A nanobody against a gammaproteobacterial response regulator

The target was a response regulator from Gammaproteobacteria, possibly a single domain of it.

Target sequence: MQMNSDPSATTAPRVLRVLIVEDESLVSLFLQGVLRDLGHEVSGIAPSLRTALAFAAGTPTDLAIVDVGLAGDGGDGIDAAVALRARHGIPALLMTGAPLASLGERVKDAQPLGFLAKPYTEADVERALTAAVAQLPLQI

Starting nanobody, numbered sequentially: EVQLVESGGGLVQAGGSLGLSCSASGLTDGFFLMGWYRQAPGKQREFVARINFWGNTNYADTVKGRFTISRDNAKNTVYLQMNSLKPEDTAVYYCSSTDNRGEEYWGQGTLVTVSS

Structure prediction before any mutation:
Amino acid sequence: MQMNSDPSATTAPRVLRVLIVEDESLVSLFLQGVLRDLGHEVSGIAPSLRTALAFAAGTPTDLAIVDVGLAGDGGDGIDAAVALRARHGIPALLMTGAPLASLGERVKDAQPLGFLAKPYTEADVERALTAAVAQLPLQI
Amino acid sequence: EVQLVESGGGLVQAGGSLGLSCSASGLTDGFFLMGWYRQAPGKQREFVARINFWGNTNYADTVKGRFTISRDNAKNTVYLQMNSLKPEDTAVYYCSSTDNRGEEYWGQGTLVTVSS
């Protein structure tokens, strides 16, 4: 019996707990489906900054996917990403239809792990998540 | 069209140092994740180091403390300073970049040979 000691071949994929911050329900349903198909958990679906912070306070979360164009009185998606990182240490992927150079200086404060440029496919989401996971600390 | 061009490879004695660079062209913005991978003869390509736009870095355990990745966002260039080189560091080193859609781009590679 030949033993194979390749650690990458025997390790289960990392399961992420992902918070979706998006006020358009069709987009959030699509993302929920994609995340579950990839083997991840959805820790919450938050239509606003306020709701996102409530989920972050009550539910363990590794990463957020945040729509820059988030509507609401509490702030836009960049504000939500900044607050999630500052208050809860939750880094974000930003969804945007605008060129990245045009997002302004506020993006720097969020220090996002990557971007989903609209329009995006399931394959785009998988690629963006793979790049984001590569930047997360190892779980203890 | 995104193109990545590596340079700086060559022959170096064990214990020596070598600096690699990779220039990216065709990028539409500067938010790219950039990094280095290597492939030794007969082995699978393996991760070496990566750096995001904000300067946050990750290293493979086998190179921590010996290699340093850095980037120049204005030039779309990533650097890999390799110190205390070992014969097991011999490989073709590939530059990589990931754009804002998560798409990966690869250079053609540059050979690093570390002689004992």
């Amino acid at each position: 019996m030949q033993m194979n000691s390749d650690p990458s071949a025997t390790t289960a994929p990392r399961v992420l707990r992902v918070l979706i911050v998006e006020d358009e329900s069709l987009v959030s349903l699509f993302l929920q489906g994609v995340l579950r198909d990839l083997g991840h958990e959805v820790s919450g679906i938050a239509p606003s900054l306020r709701t996102a912070l409530a989920f972050a306070a009550g539910t363990p979360t590794d990463l957020a996917i945040v729509d820059v164009g988030l509507a609401g009185d509490g702030g836009d998606g960049i504000d939500a990403a900044v607050a999630l990182r500052a208050r809860h240490g939750i880094p974000a992927l930003l969804m945007t239809g605008a060129p990245l150079a045009s997002l302004g200086e506020r993006v720097k404060d969020a220090q996002p792990l990557g971007f989903l440029a609209k329009p995006y496919t399931e394959a785009d989401v998988e690629r963006a998540l793979t790049a984001a996971v590569a930047q997360l600390p190892l779980q203890i | 069209e995104v193109q990545l061009v590596e340079s700086g490879g060559g022959l170096v004695q064990a214990g020596g140092s070598l600096g690699l660079s990779c220039s990216a062209s065709g990028l539409t913005d500067g938010f790219f994740l950039m990094g280095w991978y290597r492939q030794a003869p007969g082995k699978q390509r393996e991760f070496v180091a990566r750096i995001n736009f904000w300067g946050n870095t990750n290293y493979a355990d086998t190179v921590k403390g010996r290699f340093t990745i850095s980037r120049d966002n204005a030039k779309n260039t990533v650097y890999l300073q390799m110190n205390s080189l070992k014969p097991e560091d011999t490989a073709v080193y590939y530059c990589s970049s990931t754009d804002n859609r998560g798409e990966e781009y690869w250079g053609q590679g540059t050979l690093v040979t570390v002689s004992s």

All structures and effects on binding described here were computed, not measured.

1. R50L and W54Q changed CDR2 of the starting design. R50 had hydrogen-bonded to the backbone of target A134, while W54 lay against target K108, Q111 and P112 and bonded to the P112 backbone. Predicted affinity fell, and the start remained the working design. The variant could not be placed reliably, perhaps because leucine cannot make arginine's hydrogen bond and glutamine lacks tryptophan's broad face.

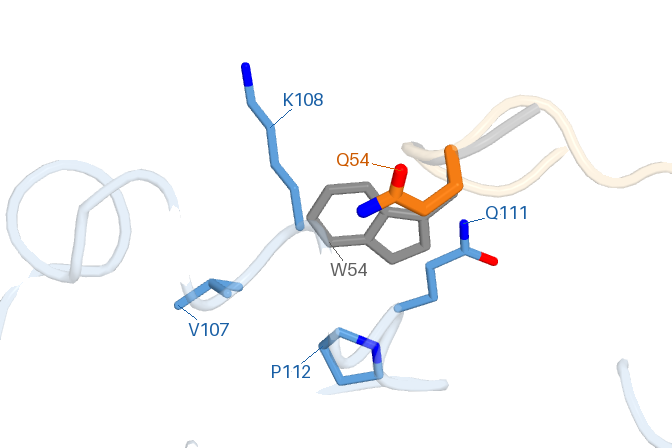
W54Q laid onto the earlier pose near target V107, K108, Q111 and P112, with the old side chain gray, the new one orange and target residues blue. The close-ups each come from a single predicted structure, whose polar contacts are dashed; the text follows the consensus of the predictions, so the two can differ.

2. F32D replaced a CDR1 residue with no consistent target contact, and G102S a CDR3 glycine that grazed target R127. The modelled interface improved, and this became the working design. D32 met target F115, and S102 rested against target R127 and A128. The nanobody also shifted: R50 moved from target A134 to Q135, F53 reached target A101 and W54 reached target L100, while F31 left target F115 and L33 drew back from Q135. Both new side chains probably helped settle this pose, though their shares could not be separated.

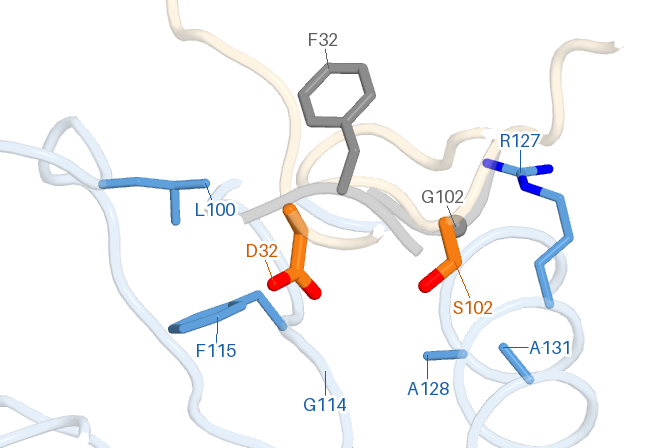
G102S and F32D with target L100, F115, R127 and A128.

3. D29P altered a CDR1 residue that brushed target L100. R101G removed a CDR3 arginine that formed a salt bridge with target D124 and bonded to the target's P119 backbone; its own main chain bonded to target R127, despite the nearby like charge. Predicted affinity fell sharply, and no dependable pose emerged. Glycine could make neither side-chain bond, and proline may also have distorted CDR1.

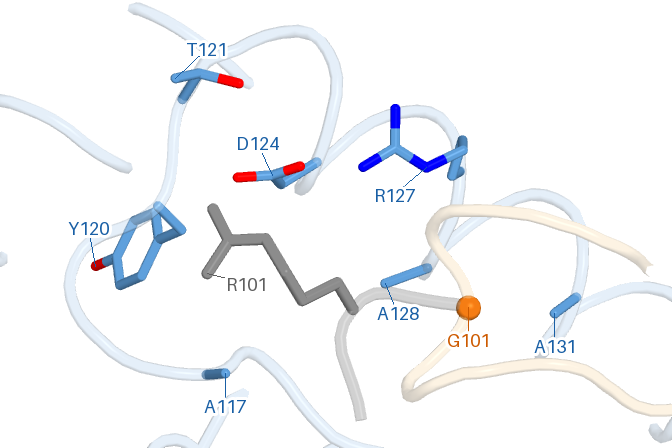
R101G laid onto the earlier pose near target A117, Y120, D124 and R127.

4. W54L and N56Y came next. W54 now sat among target L100, L103, V107, K108 and F115 and bonded to the G104 backbone, while N56 bonded to the target's K108 backbone and touched Q111. The design ranked far worse, with its placement uncertain. Leucine is hydrophobic, but probably too small for this patch, and it cannot donate the indole's hydrogen bond. Tyrosine may have been too long to replace asparagine's bond.

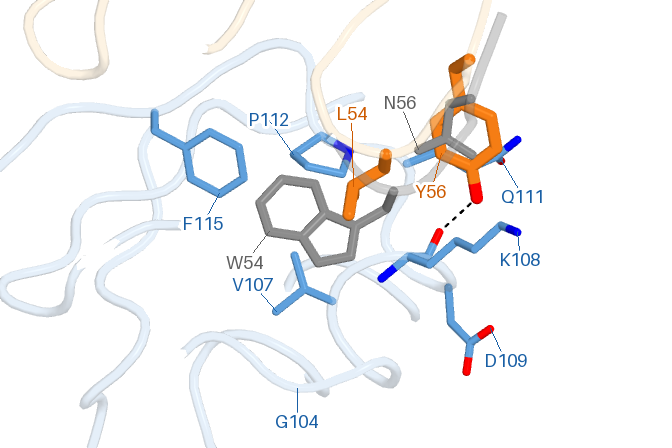
W54L and N56Y with target G104, V107, K108, Q111 and F115.

5. D32I changed the aspartate against target F115, and W54Q the tryptophan on the neighbouring hydrophobic patch. Together they were predicted to destabilize the complex severely, leaving no trustworthy arrangement. Glutamine can donate a hydrogen bond, but likely covered the patch poorly; isoleucine's part was unclear.

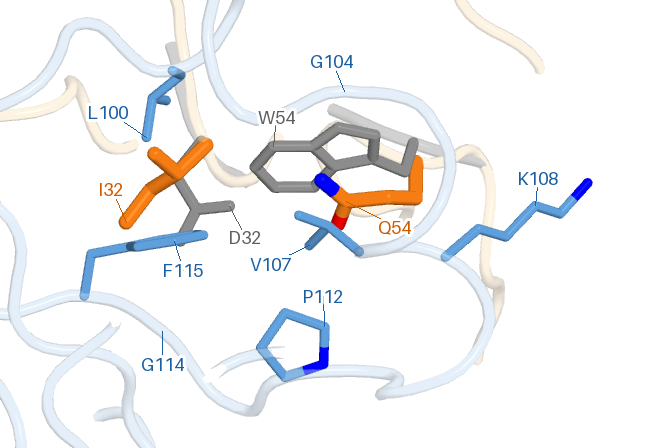
W54Q and D32I laid onto the earlier pose near target L100, V107, K108 and F115.

6. D29Y and F31K replaced CDR1 residues that only skimmed target L100. The modelled interface deteriorated badly, and the binding orientation was unresolved. Such marginal contacts did not explain the loss, although F31 may have supported the loop's shape.

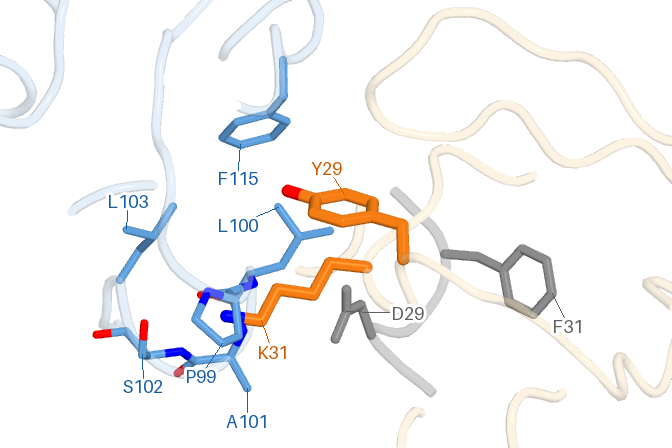
D29Y and F31K laid onto the earlier pose near target P99, L100 and A101.

7. S102G restored the glycine beside target R127 and A128, and E104T changed a CDR3 glutamate with no lasting target contact. The pair was expected to reduce affinity greatly and gave no credible pose. Losing serine's contacts and loosening the loop was a plausible cause, though E104 could have mattered indirectly.

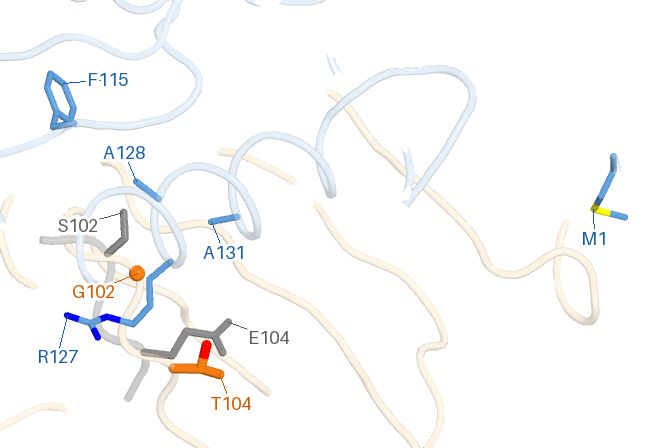
S102G and E104T with target F115, R127 and A128.

8. L33F enlarged a CDR1 residue in light contact with target L113 and Q135, while S102T added a methyl group against target R127 and A128. Predicted affinity dropped steeply, and the nanobody had no well-defined position. Either the rigid ring or the branched threonine may have crowded its site.

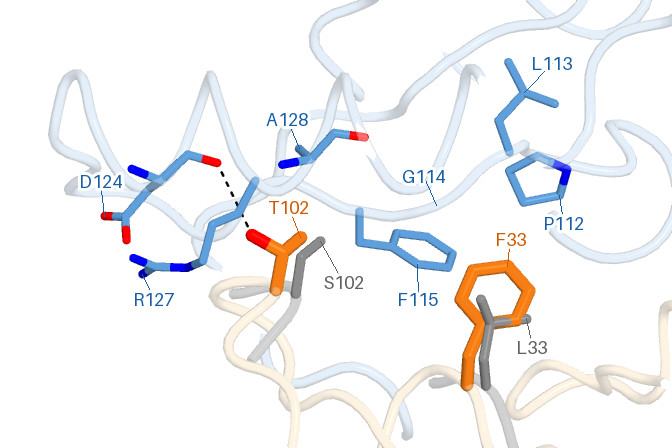
S102T and L33F with target L113, F115, R127 and A128.

9. R50D reversed the charge of the residue lying against target Q135, and G55Q added a side chain where CDR2 grazed target K108. This design ranked much worse and could not be positioned with any certainty. Aspartate was probably too short to reach Q135, and the turn may have needed glycine's backbone freedom.

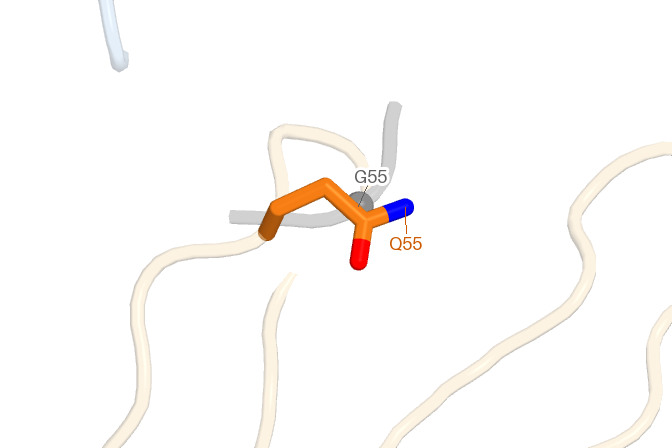
G55Q, with no target residue close enough to be drawn.

10. L33W put a large ring at the position skimming target L113 and Q135. N56I replaced the asparagine that bonded to the target's K108 backbone and touched Q111. The modelled interface deteriorated greatly, with no settled pose. Isoleucine's side chain cannot hydrogen-bond, and tryptophan may have been too bulky.

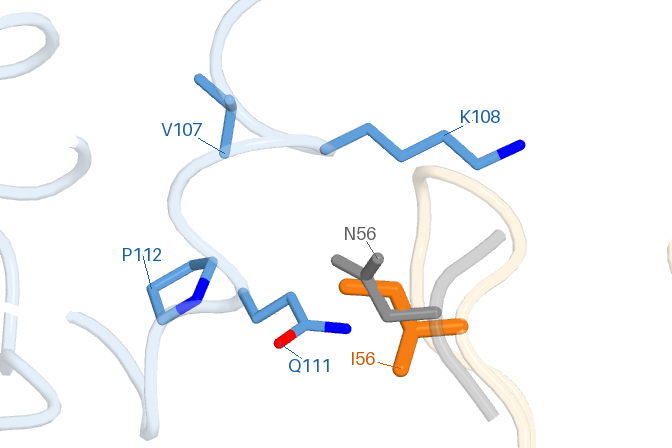
N56I with target V107, K108, Q111 and P112.

11. D32Q lengthened and neutralized the residue against target F115, and L33M changed its neighbour at the fringe of target L113 and Q135. Predicted affinity rose substantially, and both changes were carried into the working design. Q32 kept the F115 contact and added a hydrogen bond to its backbone, M33 only brushed Q135, and F53 gained contact with target L100. Glutamine's reach and hydrogen-donating amide plausibly suited the exposed edge of the target strand, although methionine's flexibility may also have helped.

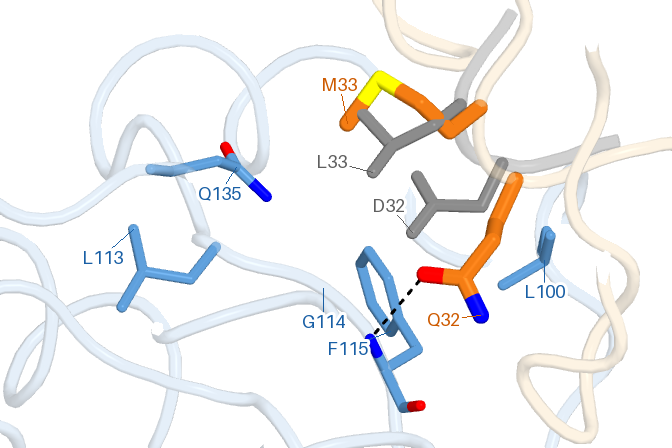
D32Q and L33M with target L100, L113, F115 and Q135.

12. R50K changed the arginine against target Q135. R101N shortened the one that paired with target D124 and bonded to R127 and, by now, the backbones of both A117 and P119. The changes were predicted to destabilize the complex strongly, and no reliable pose was found. Asparagine probably lacked the length and charge to bridge these partners, so lysine's own effect remained unknown.

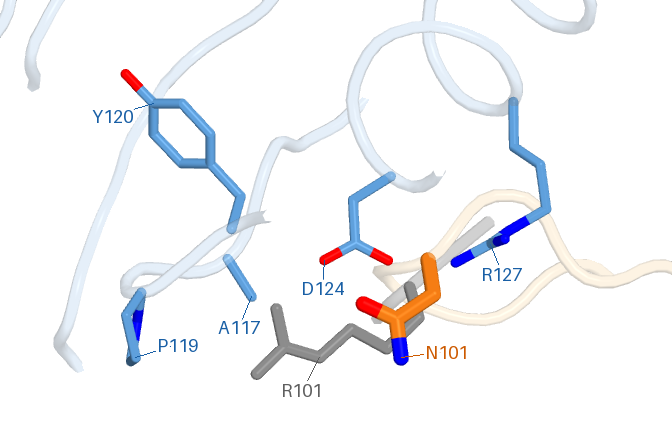
R101N laid onto the earlier pose near target A117, P119, D124 and R127.

13. R50G removed the side chain touching target Q135, and N100R changed the CDR3 asparagine resting on target L100. The design ranked far worse, its orientation left in doubt. Besides the loss of the Q135 contact, a long, charged residue beside the target's leucine may have been unfavourable.

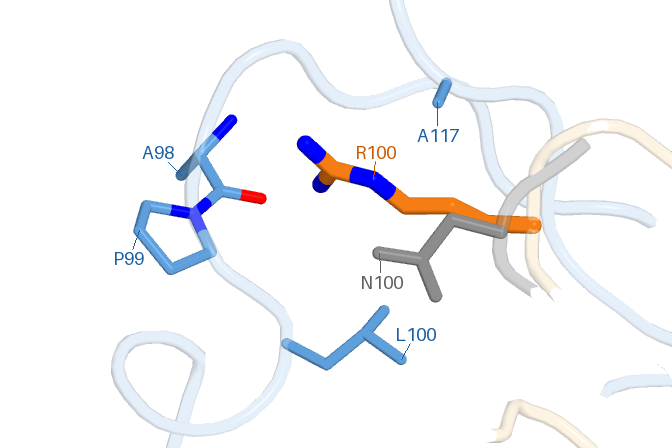
N100R laid onto the earlier pose near target A98, P99, L100 and A117.

14. N56D introduced a charge at the residue bonded to the target's K108 backbone and touching K108 and Q111. R101M replaced the arginine linking target A117, P119 and D124. A large reduction in affinity was expected, and no convincing pose appeared. Aspartate cannot donate to a backbone carbonyl, and methionine offers length without arginine's charge or donors, so both sites probably lost polar bonds.

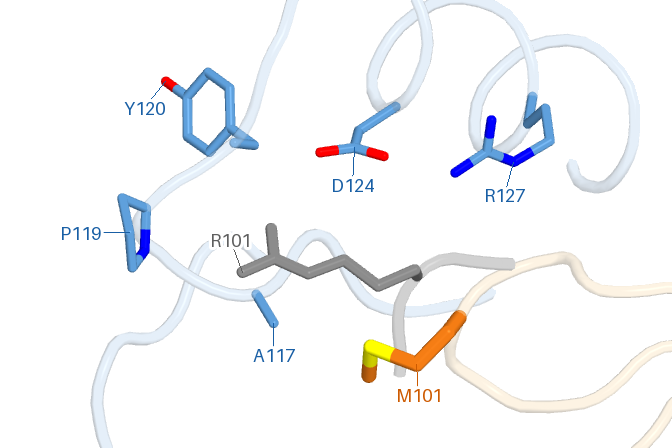
R101M with target A117, P119, D124 and R127.

15. Q32I replaced the glutamine bonded to the target's F115 backbone, and F53Y added a hydroxyl to the ring on target L100 and A101. Predicted affinity fell markedly, though a pose was still defined. I32 touched L100 and F115 without the hydrogen bond, and Y53 kept the ring's contacts. W54 gained target P112 but lost L103 and its bond to G104. Extra hydrophobic contact apparently could not compensate for the lost bonds and the reseated tryptophan.

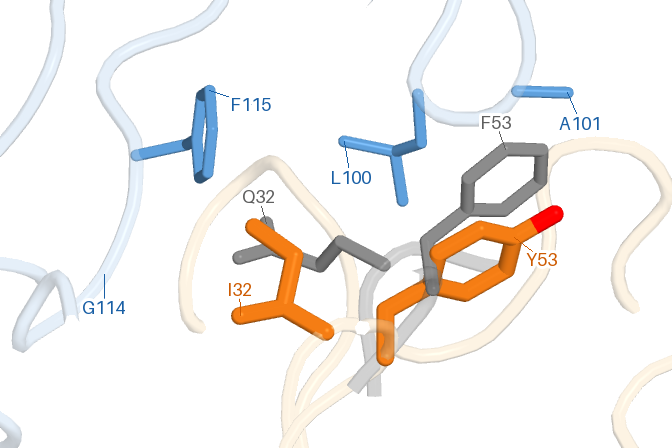
Q32I and F53Y with target L100, A101, G114 and F115.

16. Q32Y and N56I changed the amides bonded to the backbones of target F115 and K108, respectively. The modelled interface deteriorated severely, and the nanobody's placement became unreliable. Neither replacement was likely to reproduce those bonds, and tyrosine may have crowded F115.

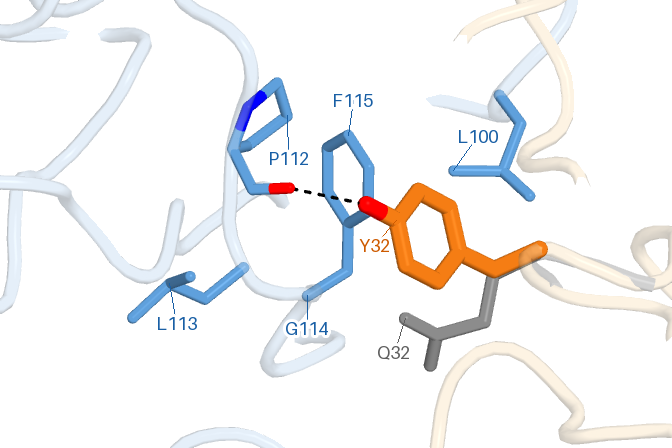
Q32Y with target L100, L113, G114 and F115.

17. N52V changed a CDR2 residue that grazed target P112, and R101W replaced the arginine engaging target A117, P119, D124 and R127. This design ranked far worse, with no stable pose predicted. Tryptophan could not form the D124 salt bridge, a likely cause, though valine may also have disturbed CDR2.

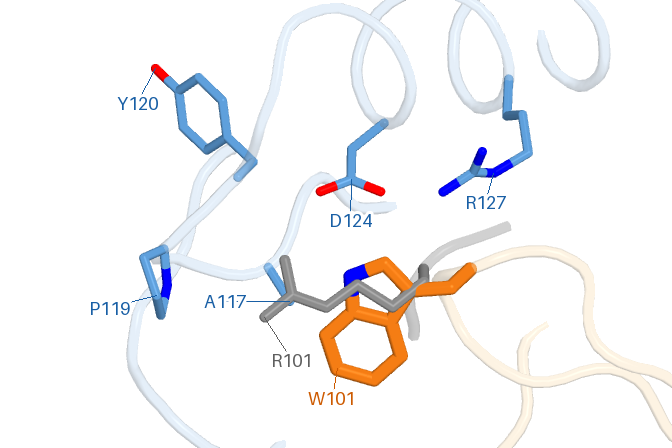
R101W with target A117, P119, D124 and R127.

Design 11 was the best overall, differing from the start by F32Q, L33M and G102S. It ranked far better than the start, although its predicted interface was only moderately certain.

Final nanobody: EVQLVESGGGLVQAGGSLGLSCSASGLTDGFQMMGWYRQAPGKQREFVARINFWGNTNYADTVKGRFTISRDNAKNTVYLQMNSLKPEDTAVYYCSSTDNRSEEYWGQGTLVTVSS

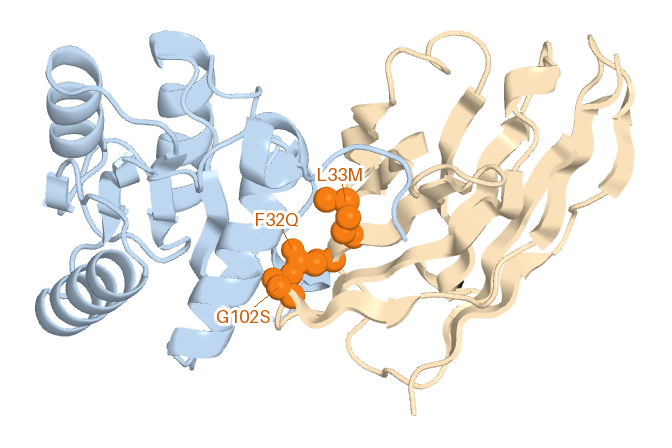
The final complex, with the target pale blue, the nanobody pale orange and the side chains that differ from the start as orange spheres.

Because changes always came in pairs, the preferences at individual positions are inferences. The predictions favored aromatic cover for the target's hydrophobic patch: nanobody W54 against L100, L103, V107, K108 and F115, with a bond to G104, and F53 against L100 and A101. Around it they favored neutral amides that reach the target's backbone, Q32 at F115 and N56 at K108, with nanobody N100 resting on target L100.

In CDR3, they favored arginine at 101, to pair with target D124 and bond to the A117 and P119 backbones, and a small serine at 102 against target R127 and A128. Nanobody E103, never varied, formed a salt bridge with R127. At the margin, R50 and a flexible M33 sat by target Q135.

The predictions disfavored designs that shrank W54, replaced R50 or R101, removed the amides at 32 and 56, or put aromatic bulk at 33. Even changes to the lightly engaged CDR1 residues 29 and 31 fared badly, so a peripheral position should not be assumed free to vary.